Much of this binding site is made of loops, where greasy side chains sit among charged ones and exposed backbone groups. A binder has to cover the nonpolar patches without burying a polar group that has no partner. The target is a lactococcin 972 family bacteriocin from Streptomyces griseoviridis, and the starting design was a three-helix minibinder of 77 residues.

Target sequence: MKSFGKALALAAAGAALSAGVLASPASAQTARPPAELGKVSEWGMKKITVNPSAVTPKTVEEVGGGTWTYGTEITAEGKFCYSYYFHGSEMHKSTAKLGDVSKSATAAAGATSKASLTGSFLNTCTVYWGKS

Starting binder: QSEAEMARFIERVLRRNPRLINRIVEAVAGEPDANRRLHRFWRYLRRRLSLEETRIVMRAAVSMLEEWYEEERRRQQ

A model of the two together, with the target as the first chain:
């Protein structure tokens, strides 16, 4: 029990029963594009919940013919929320939204659009990808 | 001992004691705003834990509070 006693004294005391369930929204493709993305022909989004079991809460998915990298990170400054999207053949964009604030990035074919922001620990991170 | 195993254990303990995280944060913060309490909790943890250990505990704390607020919002619909 190396540093376990230190961590336990700060977090909790007691025996464990059953784990909680993380709710994650699925990527959606059928609705009109959200205002956070503007005009796109194909797009997706995901609402990110903080994953207590992940060492690095990064996800990589193949979507729309490109590579979408997204996630959150807990930092001293708050919650970091990011959405990066690479597409080799089309102009594309990504958006990271944290609470009511969003950041967007647009990139030409062959580059990665990188959108990110940091804010309140308790704001919800929502990430988007899209292509023309 | 892996960080992922530690994180799962901490999550299990906190979920079995659903009010515990709030009591710990209140004890160290004395701050009425939940986000500012978490910033003070981060500083409290960093004095006692490494950066990675602190991130593990904070991820559990934020995850549980996010679930709490999400459940509360659904009940109000």
């Amino acid at each position: 029990m190396k540093s376990f006693g230190k961590a336990l004294a700060l977090a909790a005391a007691g025996a464990a029963l059953s784990a909680g369930v993380l709710a994650s929204p699925a990527s959606a493709q059928t609705a009109r594009p959200p205002a956070e993305l503007g005009k796109v022909s194909e797009w997706g989004m995901k609402k990110i919940t903080v994953n207590p079991s992940a060492v690095t809460p990064k996800t990589v998915e193949e979507v729309g013919g490109g590579t979408w990298t997204y996630g959150t990170e807990i930092t001293a400054e708050g919650k970091f929320c990011y959405s990066y999207y690479f597409h080799g053949s089309e102009m594309h964009k990504s958006t990271a939204k944290l609470g009511d604030v969003s950041k967007s990035a647009t990139a030409a074919a062959g580059a990665t659009s990188k959108a990110s922001l940091t804010g309140s620990f308790l704001n919800t991170c929502t990430v988007y990808w899209g292509k023309s | 001992q892996s960080e992922a195993e530690m994180a799962r254990f901490i999550e299990r303990v906190l979920r079995r004691n659903p009010r515990l995280i709030n009591r710990i944060v209140e004890a160290v913060a004395g701050e009425p705003d939940a986000n500012r309490r978490l910033h003070r909790f981060w500083r409290y943890l960093r004095r006692r834990l490494s950066l990675e250990e602190t991130r593990i505990v904070m991820r559990a704390a934020v995850s549980m509070l996010e679930e709490w607020y999400e459940e509360e919002r659904r009940r109000q619909q």

At the outset, the binder's second helix lay against target I74 to E77 and the loop from S120 to L122. Its third helix shared that loop and extended over target V50 and P52. Every structure and outcome here came from computer prediction, with no assay behind it.

The first step was I10L, at a first-helix isoleucine with no stable hold on the target. It was predicted to be harmless. The binder shifted, but leucine found no partner either, so the two isomers seemed interchangeable here. The starting sequence was kept.

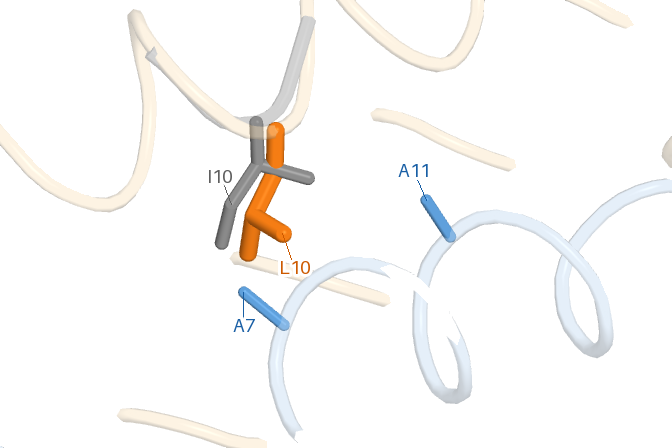
Binder substitution I10L near target A7 and A11, with the old side chain in gray, the new one in orange and target residues in blue. These views use one predicted model apiece and draw its polar contacts as dashes; some don't hold up in repeat predictions, and the text doesn't count them.

Next came Q1T, E11D and H39N together. Binder Q1 and E11 had no lasting contacts, while H39 hydrogen-bonded to the backbone of target A76 and rested against E77 and F121. The trio was predicted to be harmful and was dropped. N39 only grazed target A76 and F121, although binder M64 picked up target A11. Losing the histidine's ring and hydrogen bond was a plausible cause, but the three substitutions could not be separated.

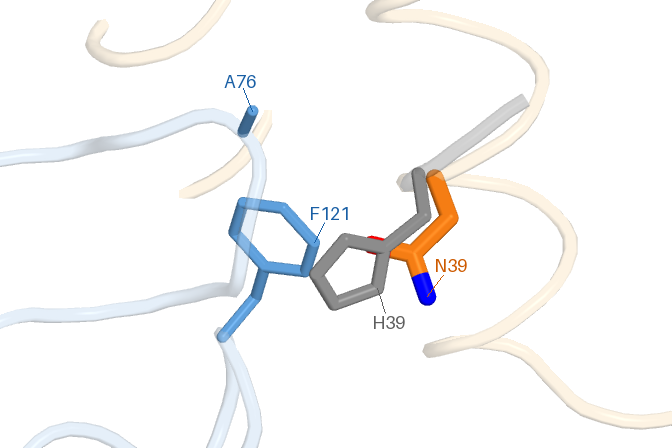
Binder H39N with target A76 and F121.

F9L shrank a first-helix phenylalanine that made no consistent contact with the target. The prediction was that this would be very harmful, and the variant, which had no reliable bound arrangement, was discarded. The ring may have supported the binder's own helical packing, though the interface offered no explanation.

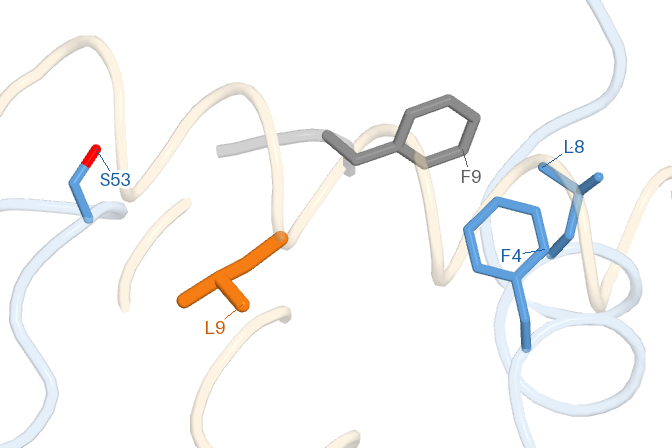
Binder F9L with target F4, L8 and S53.

E11R reversed the charge of another first-helix residue without a regular partner. It too was predicted to be very harmful, leaving the start as the best design so far. The complex could no longer be placed with confidence. An altered charge balance along the helix might have mattered, but no lost contact accounted for the result.

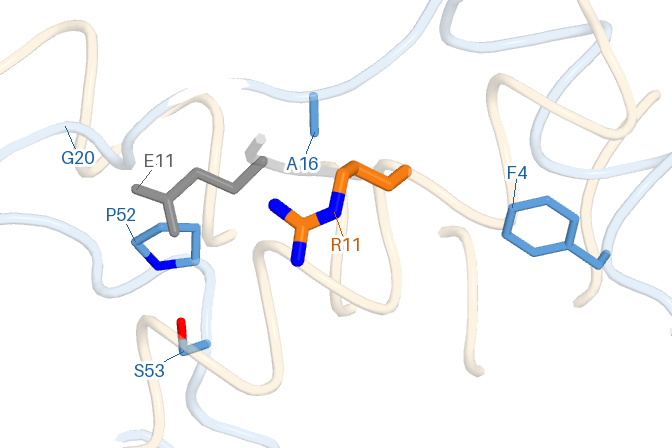
Binder E11R with nearby target residues, including F4, P52 and S53.

In the third helix, E66M replaced a glutamate that lay against target V50, hydrogen-bonded to its backbone and formed a salt bridge with K79. This was predicted to be helpful, and the variant became the best design so far. Methionine gave up those interactions and leaned on target L122. As the binder moved, its R59 and V62 left target V50, and its R55 gained a hydrogen bond to the backbone of target I74. In this setting, a flexible nonpolar chain beside leucine apparently made up for the polar bonds.

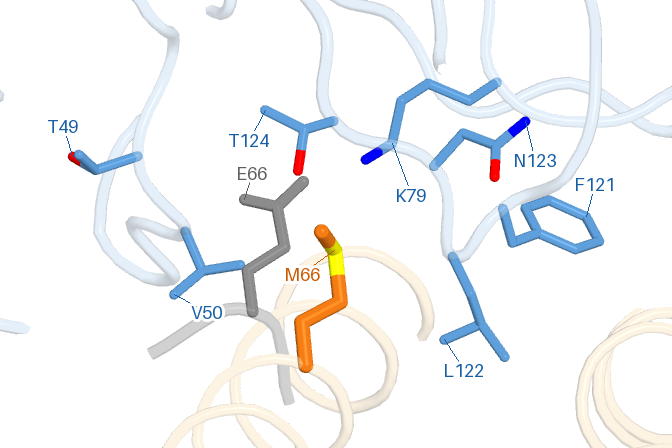
Binder E66M among target residues including V50, K79, F121 and L122.

The following step combined E11D, M58N and S63E. In the new arrangement, binder E11 touched target G14, M58 lay on I74 and F121, and S63 sat against V50 and P52. The combination was predicted to be very harmful and went no further. No dependable complex emerged. A polar amide and a bulkier, charged carboxylate would both be awkward against these greasy surfaces, although no single substitution could be blamed.

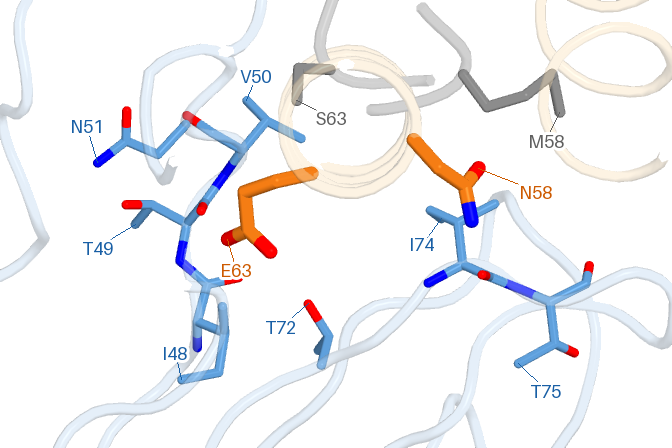
Binder M58N and S63E with target residues including V50, N51 and I74.

E3W put a large aromatic ring near the binder's N-terminus, where the glutamate had no steady partner. The predicted effect was harmless, and the substitution was not retained. Tryptophan did settle against target P52, a common pairing for aromatic rings, but the extra contact brought no evident gain.

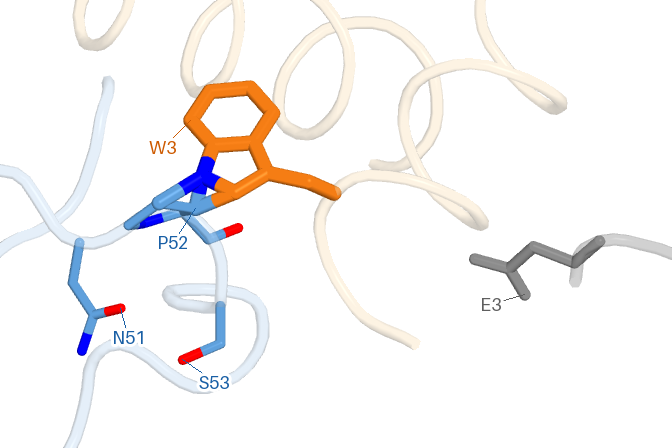
Binder E3W beside target N51, P52 and S53.

N35Q lengthened a second-helix asparagine that nestled against target S120 and hydrogen-bonded to both that serine and the backbone of F121. The extra methylene was predicted to be very harmful, so asparagine stayed. Glutamine kept both hydrogen bonds and even added packing against target F121, so the contacts alone did not explain the loss. The binder did shift, suggesting that the longer chain made these bonds at some cost to the overall fit.

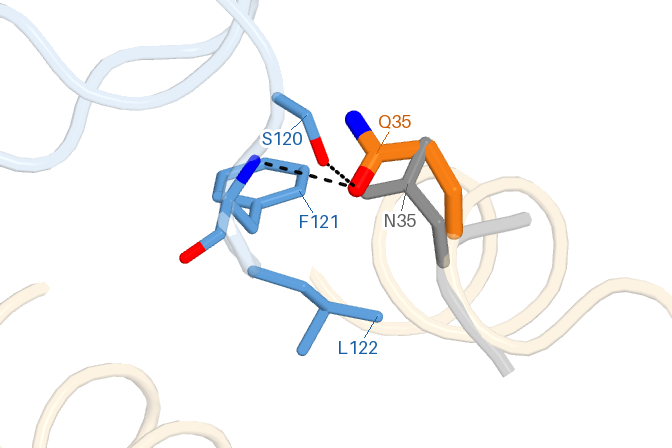
Binder N35Q at target S120, F121 and L122.

L49E introduced a charge in the loop after the second helix, where leucine just brushed target A12. It was predicted to be harmful and was set aside. Glutamate found no partner, while binder I21 and I24 met the target's N-terminal stretch around G5 and L8. The leucine may have steadied the binder's turn, since so faint a contact seemed too little to explain the outcome.

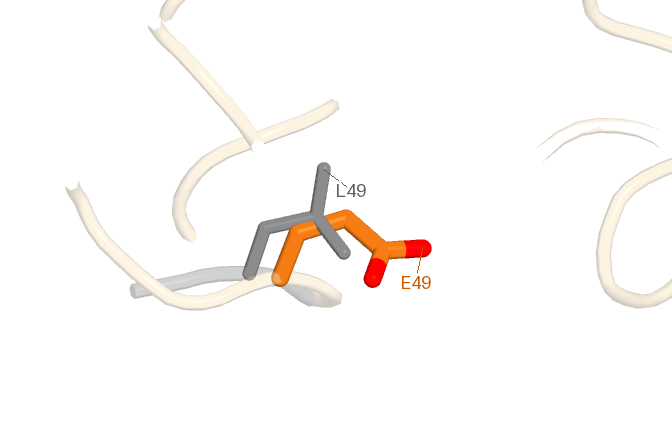
Binder L49E, with no target residue close enough to be drawn.

E5A trimmed a first-helix glutamate that had no persistent contact. This substitution was predicted to be harmless, and the best design so far was unchanged. Alanine also stayed clear of the target, and because it suits helices, it probably asked little of the fold.

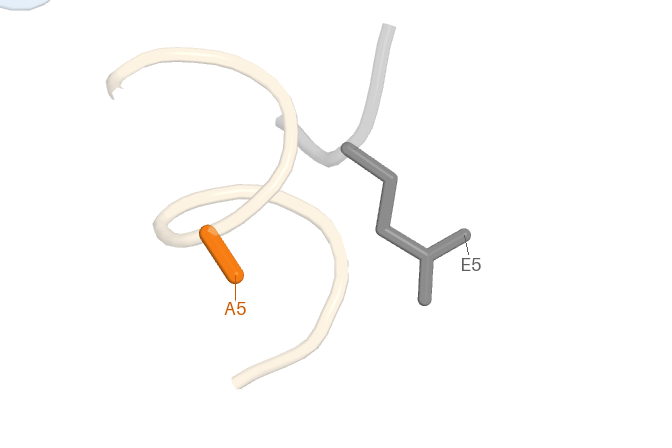
Binder E5A, with no target residue in drawing range.

N35S shortened the asparagine that bonded to target S120 and the F121 backbone. Serine was predicted to be very harmful and was rejected. It lost both hydrogen bonds and merely skimmed target S120, F121 and L122. With both a longer and a shorter side chain faring badly, the likely requirement was an amide held at asparagine's reach.

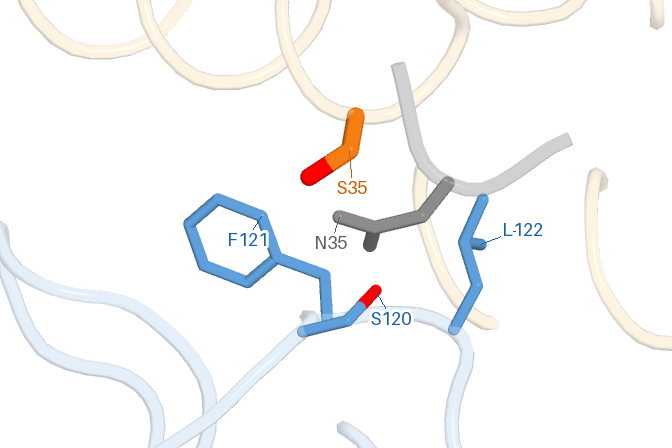
Binder N35S facing target S120, F121 and L122.

R15Y exchanged an unengaged first-helix arginine for an aromatic residue. The swap was predicted to be harmless and was not carried forward. Tyrosine formed no stable contact either, which suggested that the interface depended on neither a charge nor a ring there.

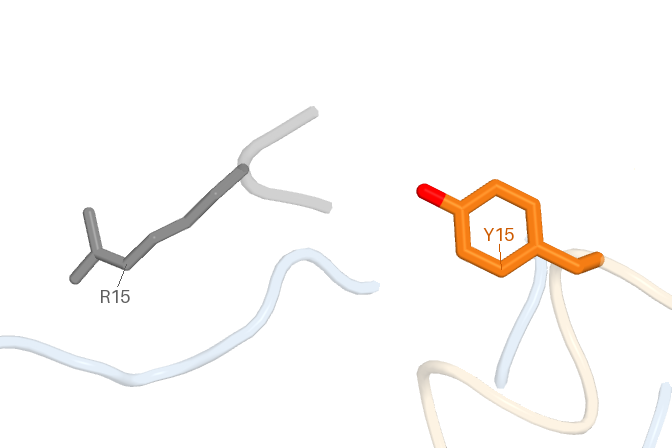
Binder R15Y, with no target residue near enough to show.

M6H, R48I and Y69I then changed one residue in each helix. All three had only glancing contacts: binder M6 with target L10 and A13, R48 with L8, and Y69 with L122. Together they were predicted to be very harmful, and none was kept. The binder had no convincing placement. Two new beta-branched isoleucines could have strained their helices, but the cause remained unresolved.

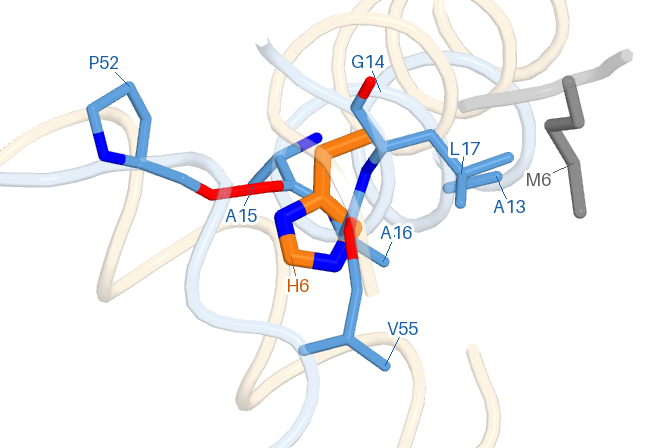
Binder M6H with target A13 to L17, P52 and V55.

L14R replaced a first-helix leucine that had no firm contact with the target. Arginine was predicted to be very helpful, and it joined M66 in the best design so far. It lay along target P52 and hydrogen-bonded to S53. The binder shifted, bringing its I10 onto target V55 while its M58 left I74. Arginine probably suited this loop because its hydrocarbon stem could cover proline while its polar tip reached serine.

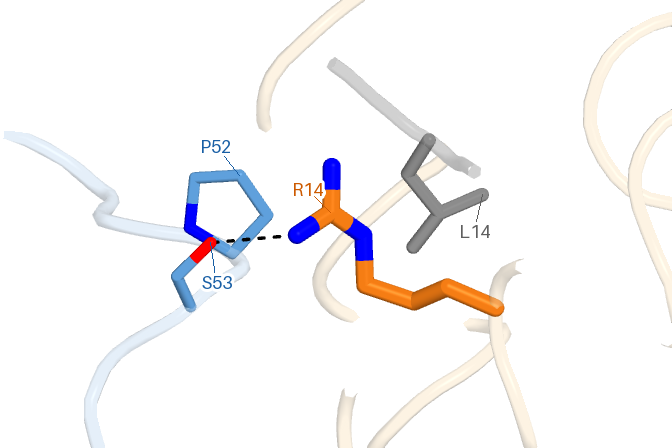
Binder L14R beside target P52 and S53.

E67D shortened a third-helix glutamate with no regular target partner. It was predicted to be very harmful, and the variant was dropped. Aspartate made no contact either, but binder M6 and I10 came off target V55 as M58 regained I74. The damage therefore looked indirect, perhaps arising from a change in how the helices sat on the target.

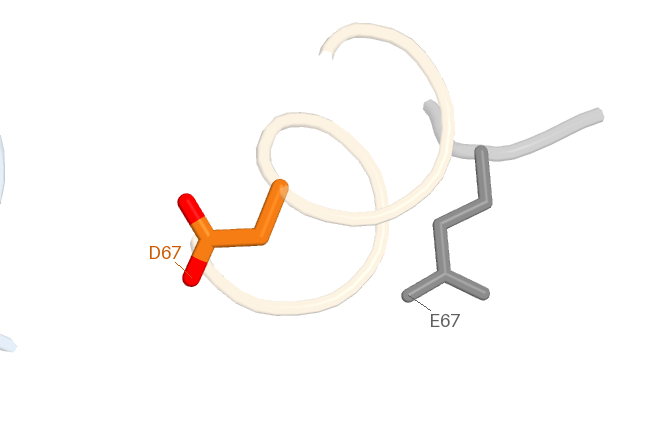
Binder E67D, with no target residue within drawing distance.

Another step brought together F41Y, M66E and E67D. Binder F41, in the second helix, and E67 had no steady contacts, while M66 rested on target L122. The set was predicted to be helpful, and all three were adopted. Y41 and D67 stayed off the target. E66 recovered its packing and backbone hydrogen bond at target V50 and its salt bridge with K79, and binder R59 and V62 returned to V50. That restored network may have complemented R14, but no substitution was tested alone in a way that showed a benefit here. Since methionine had earlier been favored at 66 and D67 had been costly by itself, both positions appeared to depend on their surroundings.

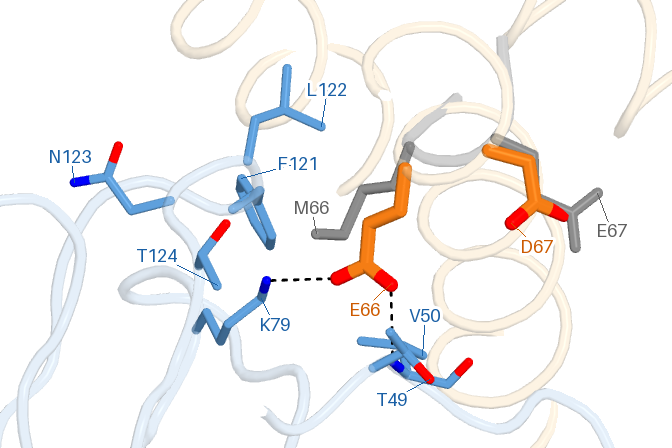
Binder M66E and E67D with target residues including V50, K79, F121 and L122.

That variant was the best design overall. It differed from the start by L14R, F41Y and E67D, and was predicted to bind far better, with a confidently modelled interface.

Final binder: QSEAEMARFIERVRRRNPRLINRIVEAVAGEPDANRRLHRYWRYLRRRLSLEETRIVMRAAVSMLEDWYEEERRRQQ

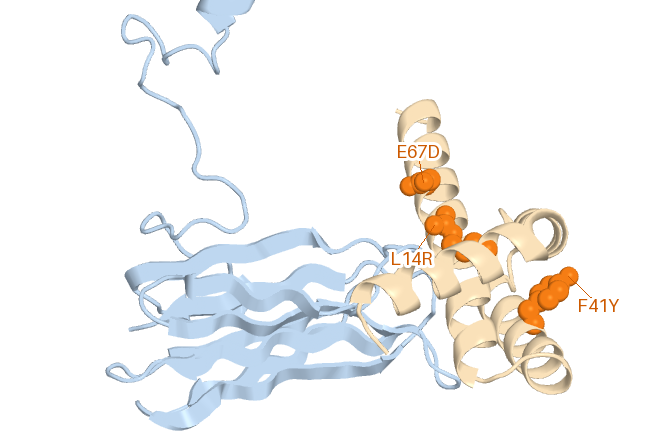
The whole final complex, with the target in pale blue, the binder in pale orange and side chains that differ from the start as orange spheres.

The predictions favored a binder that covered the target's nonpolar patches and placed well-fitted polar groups beside them. Binder L38, M58, V62, L65 and Y69 covered target F121 and L122, while W42 lay across target I74 to A76. Most of these were never varied, so their support came from the modelled structures. The clearest preferences were for asparagine at binder position 35, bonding to target S120 and the F121 backbone, and arginine at 14, engaging target P52 and S53 while the first helix rested on V55.

With less certainty, the predictions favored keeping the binder's histidine at 39, methionine at 58 and small serine at 63, along with glutamate at 66 facing target V50 and K79 once R14, Y41 and D67 were present. They argued against resizing binder N35 and, more tentatively, against adding polar or charged groups over the greasy patches. They also argued against treating residues with little target contact as free to change, since F9L, E11R, L49E and E67D on its own were all predicted to be harmful.